Biochemist: The target is the bacterial large ribosomal subunit protein uL18.

Its sequence is: MSKARKKRHQRIRNKISGTPDRPRLNVYRSLKHIYAQVIDDLTSETLVAASTLDAEIKDKIDNGGNVDAAQEVGKLVAKRAIDKGIEKVVFDRGGDKYHGRIKALAEAARENGLEF

The starting minibinder is: GEPDLEEIYKELLREFLEEEEIEADSVKEVSVDPWPHLPYMNTRVMEIDGYRVTAMFVRDPDTKKGELIITGIAEI

In silico complex, binder last:
């Protein structure tokens, strides 16, 4: 096995995984947008999603890159999850620190029914 | 015209494989799952070197830039 192959194997093994009973709330942020998905890591299916690109959010925000927009995304993804009977998740901040937009999304999701 | 989402995804995948020094023929694409309400975004599942790799493909409609983000890895 080459050095490159061993290095790839080490990097690949270091990831968070959810379960069918607690799917993963994964959050990704860019400069202008924030994206949330609730994913079943066993089937790799995205069960619900929301983002600042969502039609239901665009009318409520001026800018997709701020705390207010993150709150709206957290609220929407939580409501969609609850509507599908998903109440418990594992939160995955994707390597980002728990502050700012990530914190705002997570707290809005909790306020709207998600447990994590 | 504008390149379709699959062409953009394939370019990003090629770049990822080159960066990770993964041979293209060691990759088996398993599934594509569009995000609900967000059809220009999807979850991709691949099998690479004995691992199931889950990635998020996202395209910003304003900048036209795509991103491919590894979101899950499991040993098979």
């Amino acid at each position: 096995m080459s050095k490159a192959r061993k290095k790839r194997h080490q990097r690949i093994r270091n990831k968070i995984s959810g379960t069918p009973d607690r799917p993963r709330l994964n959050v990704y942020r860019s400069l202008k947008h924030i994206y949330a998905q609730v994913i079943d890591d066993l089937t790799s299916e995205t069960l619900v999603a929301a983002s600042t690109l969502d039609a239901e959010i665009k009318d409520k925000i001026d800018n997709g890159g701020n705390v207010d927009a993150a709150q709206e995304v957290g609220k929407l993804v939580a409501k969609r999850a609850i509507d599908k009977g998903i109440e418990k998740v594992v939160f995955d901040r994707g390597g980002d620190k728990y502050h700012g937009r990530i914190k705002a999304l997570a707290e809005a999701a909790r306020e709207n029914g998600l447990e994590f | 015209g504008e390149p379709d989402l699959e062409e953009i995804y394939k370019e990003l995948l090629r770049e990822f494989l080159e960066e990770e020094e993964i041979e293209a023929d060691s990759v088996k694409e398993v599934s594509v799952d569009p995000w609900p309400h967000l059809p220009y975004m999807n979850t991709r599942v691949m099998e690479i070197d004995g691992y199931r790799v889950t990635a998020m493909f996202v395209r910003d409609p304003d900048t036209k830039k795509g991103e491919l983000i590894i979101t899950g890895i499991a040993e098979i």

All structures and outcomes here come from prediction rather than measurement. How does the binder substitution Asp33Ser fare?

Structural biologist: It ranks better and becomes the baseline. Asp33, on the binder's first strand, only grazes target Glu45 and Thr46, and serine makes no lasting contact. Elsewhere, binder Met56 gains target Tyr35, while binder Tyr51 loses target Arg13. The benefit may come from removing a negative charge near the target's glutamate.

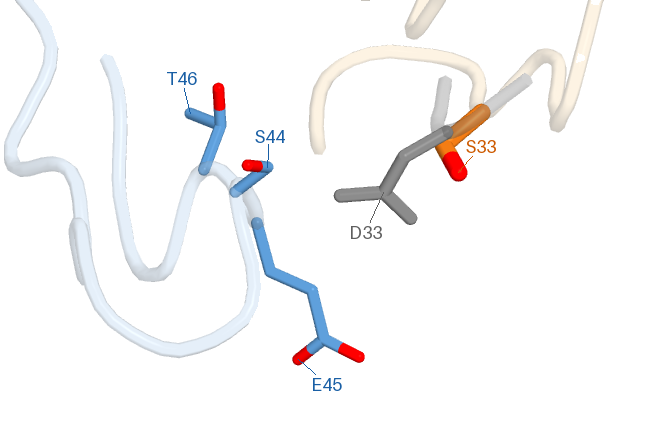
Asp33Ser beside target Ser44, Glu45 and Thr46, with the old side chain in gray, the new one in orange and target residues in blue. Dashes in these pictures mark polar contacts in a single prediction; the text goes by what most predictions agree on, which may be fewer bonds.

Biochemist: With Ser33 in place, what does Pro36Phe do?

Structural biologist: That mutant ranks far worse. Pro36 sits in a binder loop, lightly touching target Thr46, Leu47 and Ala49. With phenylalanine, the binder cannot be placed reliably on the target, so there are no new contacts to interpret. Proline restricts the backbone and may hold this loop in shape, or the larger ring may simply lack room.

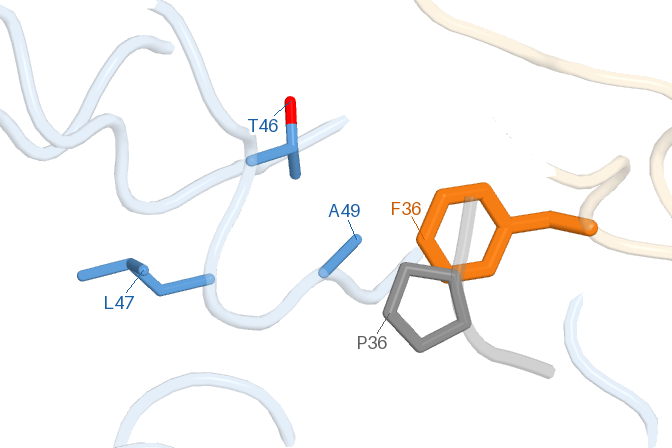
Pro36Phe overlaid on the baseline's pose, with target Thr46, Leu47 and Ala49.

Biochemist: What about Arg59Tyr, on the binder's third strand?

Structural biologist: It is expected to be a stronger binder, and Tyr59 joins Ser33 in the baseline. Arginine has no stable partner on the target, and tyrosine just brushes target Leu53. Other contacts appear, though: binder Trp35 hydrogen-bonds to target Thr46, and binder Leu38 and Met41 settle against target Ser51 and Leu53, respectively. Binder Ile73 loses target Ile12. Tyrosine may help indirectly, by steadying the stretch from Trp35 to Met41.

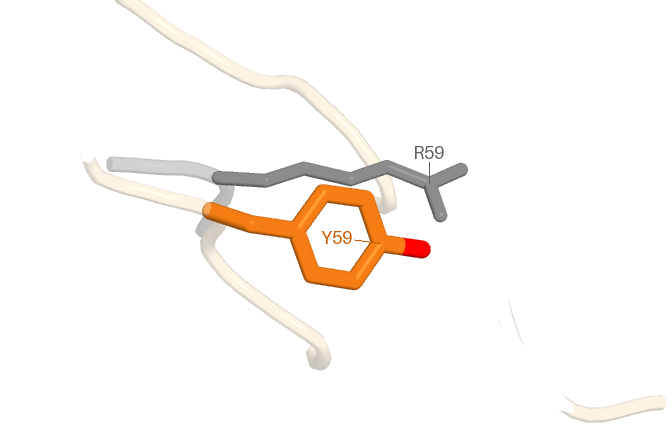
Arg59Tyr, with no target residue near enough to be drawn.

Biochemist: What happens when Met41Ala shortens a side chain on the second strand?

Structural biologist: The ranking is about the same, so the baseline keeps methionine. Met41 rests against target Tyr35 and Leu53, and alanine holds neither. Binder Trp35 also loses its hydrogen bond and binder Leu38 some of its packing, while binder Tyr51 regains target Arg13. The contacts don't explain why these losses cost so little, but they show that an interface residue can be dispensable.

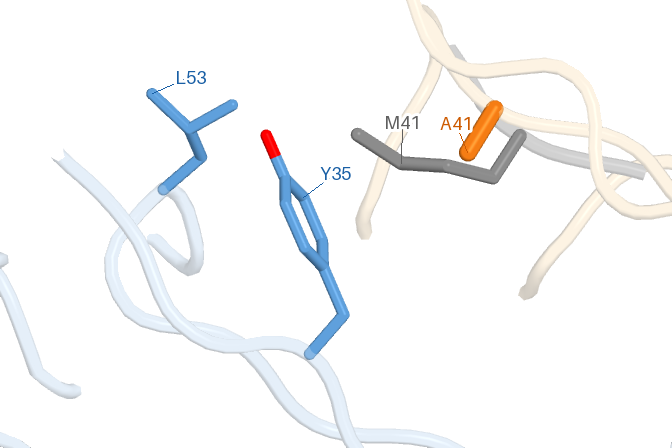
Met41Ala with target Tyr35 and Leu53.

Biochemist: And Leu38Phe, in the loop before that strand?

Structural biologist: It ranks far worse. Leucine lies across target Ala49, Ala50, Ser51 and Asp54, whereas phenylalanine leans on target Leu53 instead. Binder Met41 loses its own contact with Leu53, and binder Trp35 loses both target Tyr35 and the hydrogen bond to target Thr46. Hydrophobicity alone seems insufficient here: a flat ring probably cannot fit where the branched leucine does.

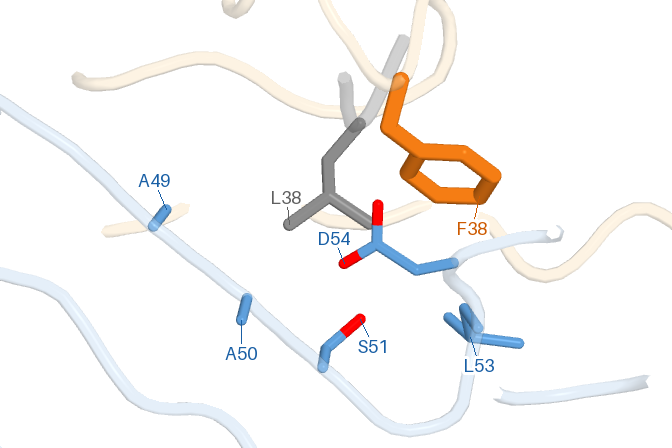
Leu38Phe with target Ala49, Ala50, Ser51, Leu53 and Asp54.

Biochemist: How do Val58Gln and Asp60Gln behave together?

Structural biologist: The double mutant is expected to be a much weaker binder. Both positions lie on the third strand, where Val58 meets target Tyr35 and Asp60 skims target His33, Tyr35 and Leu53. With two glutamines, no dependable arrangement of the complex emerges. Replacing a compact hydrophobic group beside the tyrosine ring could be costly, but the effects of the two substitutions cannot be separated.

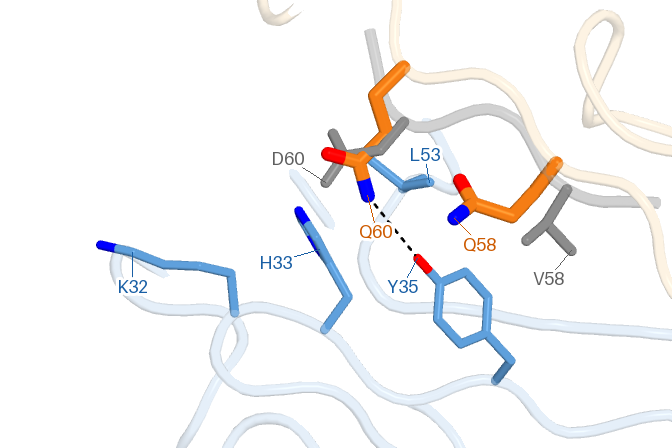
Val58Gln and Asp60Gln with target Lys32, His33, Tyr35 and Leu53.

Biochemist: What if Leu38Asp puts a charge in the binder's loop?

Structural biologist: That ranks far worse than the baseline. Leucine's packing gives way to glancing contacts with target Ser51, Leu53 and Asp54, and the binder shifts on the target. Binder Trp35 comes away from target Tyr35 and Thr46, although binder Tyr51 picks up target Arg13. Aspartate offers little nonpolar surface to the target's two alanines, and its charge may be repelled by Asp54.

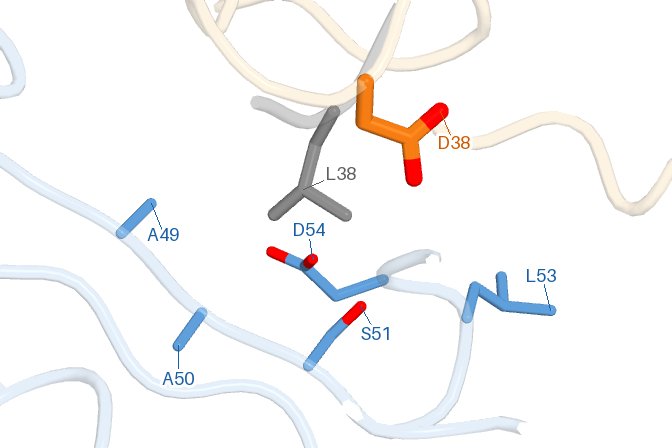
Leu38Asp with target Ala49, Ala50, Ser51, Leu53 and Asp54.

Biochemist: Back on the first strand, how does Ser33Val compare?

Structural biologist: It is expected to bind much more weakly. In the current baseline, serine lightly touches target Glu45 and Thr46. Valine has no persistent contact, and nothing else changes, so the contacts don't account for so large a drop. Since serine outranks both aspartate and valine, the position may prefer something small, polar and uncharged.

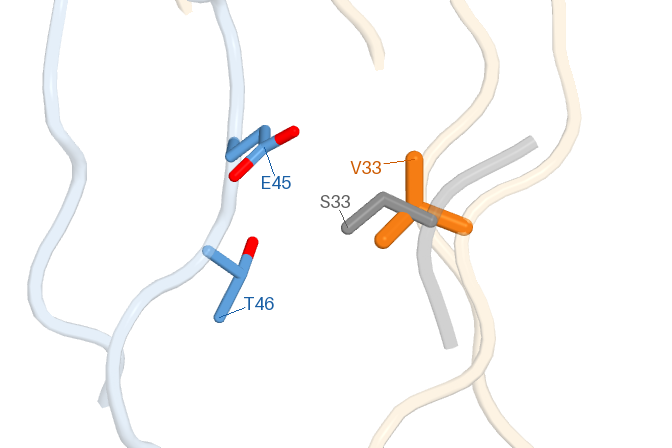
Ser33Val with target Glu45 and Thr46.

Biochemist: What does Leu38Gln give?

Structural biologist: A mutant that ranks worse, though less severely than with phenylalanine or aspartate. Glutamine trades leucine's packing for hydrogen bonds to target Ser51 and Asp54. Farther away, binder Asp49 gains a salt bridge to target Arg5, and binder Tyr51 and Ile73 reach target Arg13 and Ile12, respectively. Binder Trp35 keeps its contacts, which may limit the damage. Still, the new hydrogen bonds apparently do not repay the loss of a buried nonpolar side chain.

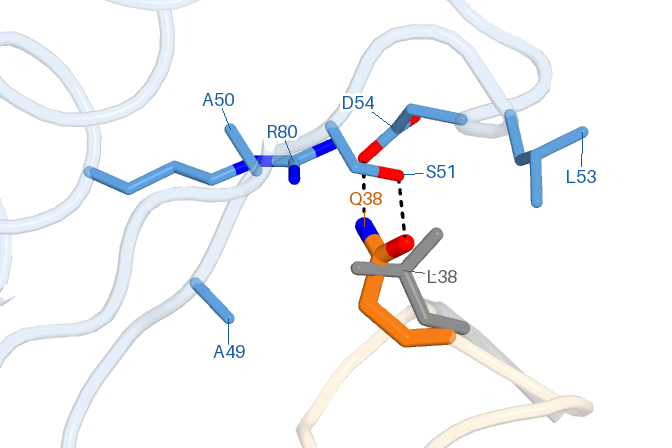
Leu38Gln with target Ala49, Ala50, Ser51, Leu53, Asp54 and Arg80.

Biochemist: On the fourth strand, what comes of pairing Ile70Trp with Thr71Ser?

Structural biologist: The pair ranks far worse. Ile70 has no regular target partner, while tryptophan presses against target Asn14, Ile16 and Arg24. The backbone hydrogen bond from binder position 71 switches from target Arg24 to Asn14, and the binder changes position. It gains contacts, including Met56 with target Gln37 and Ile39, but its Thr43 loses hydrogen bonds to target Gln37 and Thr46. The added bulk may force a poorer fit, though neither substitution is seen alone.

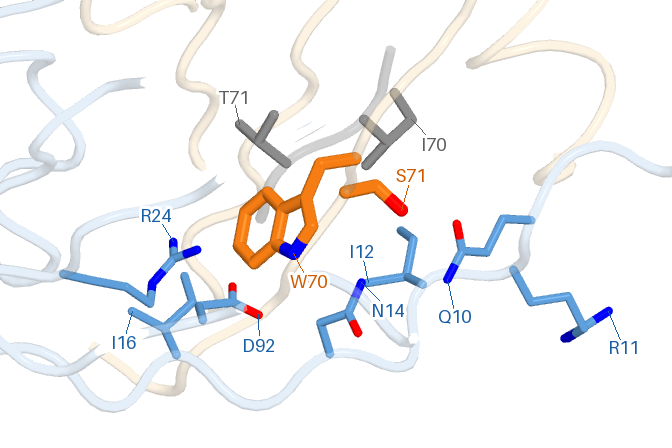
Ile70Trp and Thr71Ser with target residues including Asn14, Ile16 and Arg24.

Biochemist: Suppose Trp35Leu is combined with Tyr59Arg, which restores the starting arginine?

Structural biologist: That mutant is expected to be a weaker binder. Trp35, in the binder's loop, spans target Tyr35, Gln37, Thr46 and Ala49 and hydrogen-bonds to Thr46. Leucine retains only the packing against Thr46, and Arg59 gives up tyrosine's faint contact with target Leu53. Binder Leu38, Met41 and Thr43 lose contacts too. Either substitution could contribute.

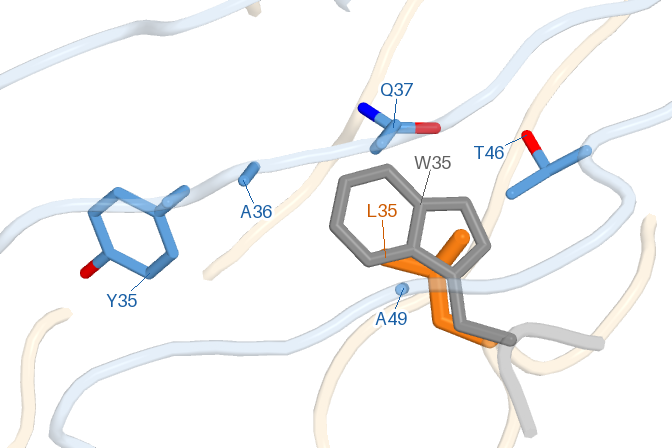
Trp35Leu with target Tyr35, Ala36, Gln37, Thr46 and Ala49.

Biochemist: And Trp35Leu alone, keeping Tyr59?

Structural biologist: It ranks far worse. Leucine reaches target Thr46 and Ala49 but misses Tyr35 and Gln37, and its side chain cannot donate tryptophan's hydrogen bond. The binder moves, its Glu20 and Tyr51 gaining contacts with target Arg8 and Arg13 while its Met41 and Thr43 lose those with target Leu53 and Gln37. This suggests that the broad indole ring anchors the loop. Why the drop is milder alongside Arg59 is unclear, but the effects do not simply add.

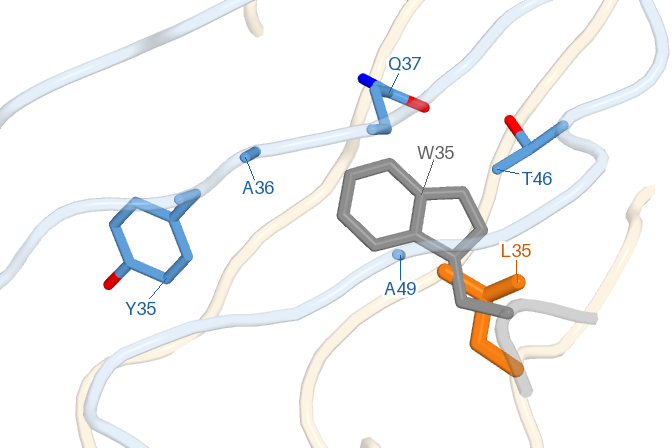
Trp35Leu beside target Tyr35, Ala36, Gln37, Thr46 and Ala49.

Biochemist: How does Val58Lys turn out?

Structural biologist: Much weaker binding is expected. Valine sits against target Tyr35, and with lysine the prediction gives no trustworthy placement of the binder. A long, charged side chain is probably a poor replacement for a compact nonpolar one that favors strands. That would also fit the double mutant containing Val58Gln.

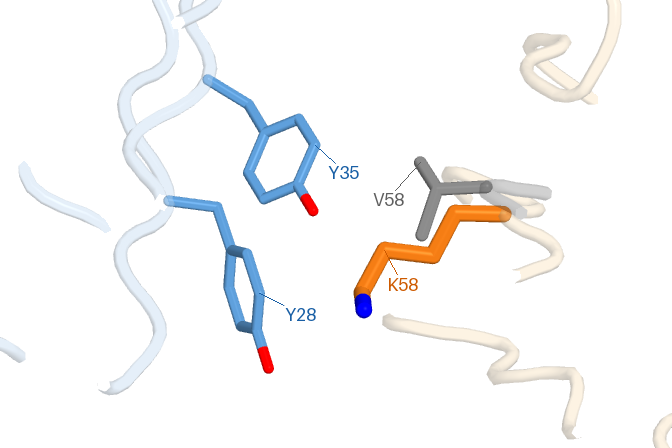
Val58Lys with target Tyr28 and Tyr35.

Biochemist: Where does Leu38Asn rank?

Structural biologist: Far worse than the baseline. Asparagine gives up leucine's packing and merely grazes target Leu53 and Asp54. Binder Trp35 again loses target Tyr35 and Thr46, and distant gains by binder Asp49, Tyr51 and Ile73 don't compensate. Because asparagine is neutral, charge alone is unlikely to explain the aspartate result. Taken together, the substitutions here point to a need for both leucine's shape and its nonpolar surface.

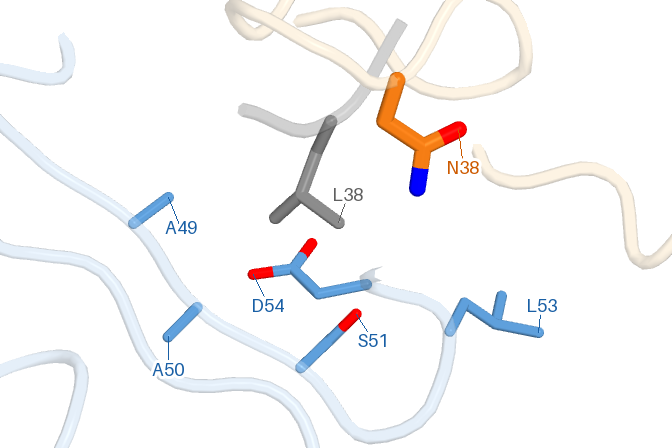
Leu38Asn with target Ala49, Ala50, Ser51, Leu53 and Asp54.

Biochemist: What is the effect of Ile69Val, on the fourth strand?

Structural biologist: The ranking is essentially unchanged, and Ile69 stays. Both side chains lie against target Tyr28, with no differences elsewhere. Isoleucine's extra carbon seems to add little to that contact.

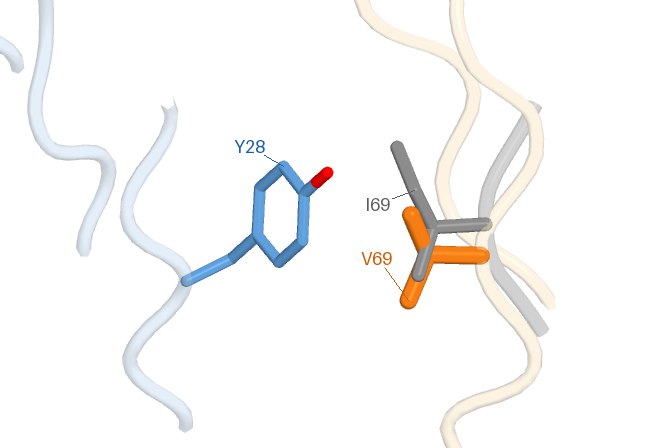
Ile69Val with target Tyr28.

Biochemist: What about His37Asn together with Ile73Val?

Structural biologist: This mutant ranks better, and both substitutions enter the baseline. In the binder's loop, asparagine rests against target Arg80, as histidine does. On the fourth strand, Ile73 only brushes target Asn14, whereas valine nestles among target Ile12, Lys15 and Ile16 and forms backbone-to-backbone hydrogen bonds with target Ser17 and Gly18. In the binder's helix, Phe16 gains target Arg11 and Ile12, and Glu19 forms a salt bridge to Arg11. The smaller valine may let this part of the target draw closer, but neither substitution can be credited separately.

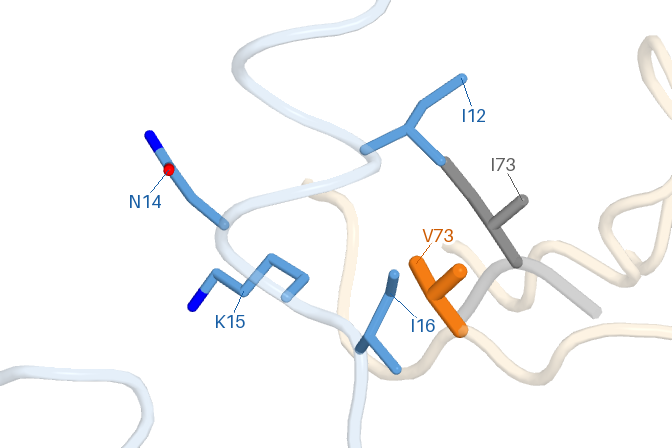
Ile73Val with target Ile12, Asn14, Lys15 and Ile16.

Biochemist: Which design is best overall?

Structural biologist: The one carrying Asp33Ser, His37Asn, Arg59Tyr and Ile73Val. It ranks far better than the start, and its interface is predicted with confidence.

Its sequence is: GEPDLEEIYKELLREFLEEEEIEADSVKEVSVSPWPNLPYMNTRVMEIDGYRVTAMFVYDPDTKKGELIITGVAEI

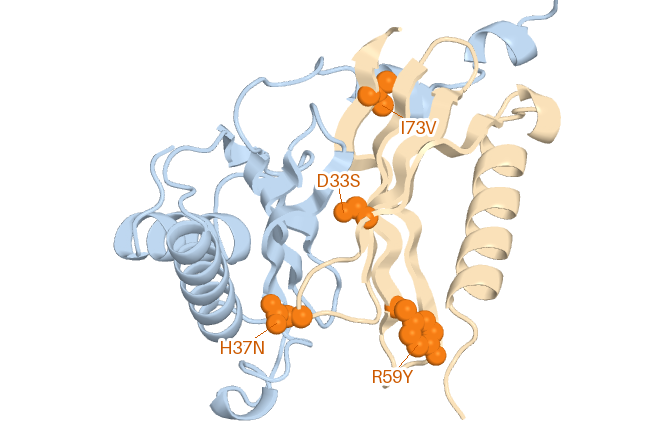
The whole final complex, with the target in pale blue, the binder in pale orange and side chains that differ from the start as orange spheres.

Biochemist: So what does this target want from a binder?

Structural biologist: The predictions favor closely fitted hydrophobic side chains against the target's strands. On the binder, that means tryptophan at 35 to cover target Tyr35, Gln37, Thr46 and Ala49, leucine at 38 along target Ala49 to Ser51, and a compact valine at 58 against target Tyr35. In support, they favor serine at binder position 33, proline at 36 and tyrosine at 59. Asn37 and Val73 are favored as a pair, with Val73 and the binder's helix engaging the target from Arg11 to Gly18. Binder position 41 tolerates alanine, and 69 tolerates valine.

They argue against shrinking binder Trp35 to leucine, putting phenylalanine at 36 or 38, making 38 polar, placing lysine at 58 or valine at 33, and using either Val58Gln with Asp60Gln or Ile70Trp with Thr71Ser. Extra contacts elsewhere do not make up for disturbing the fit of binder Trp35 and Leu38.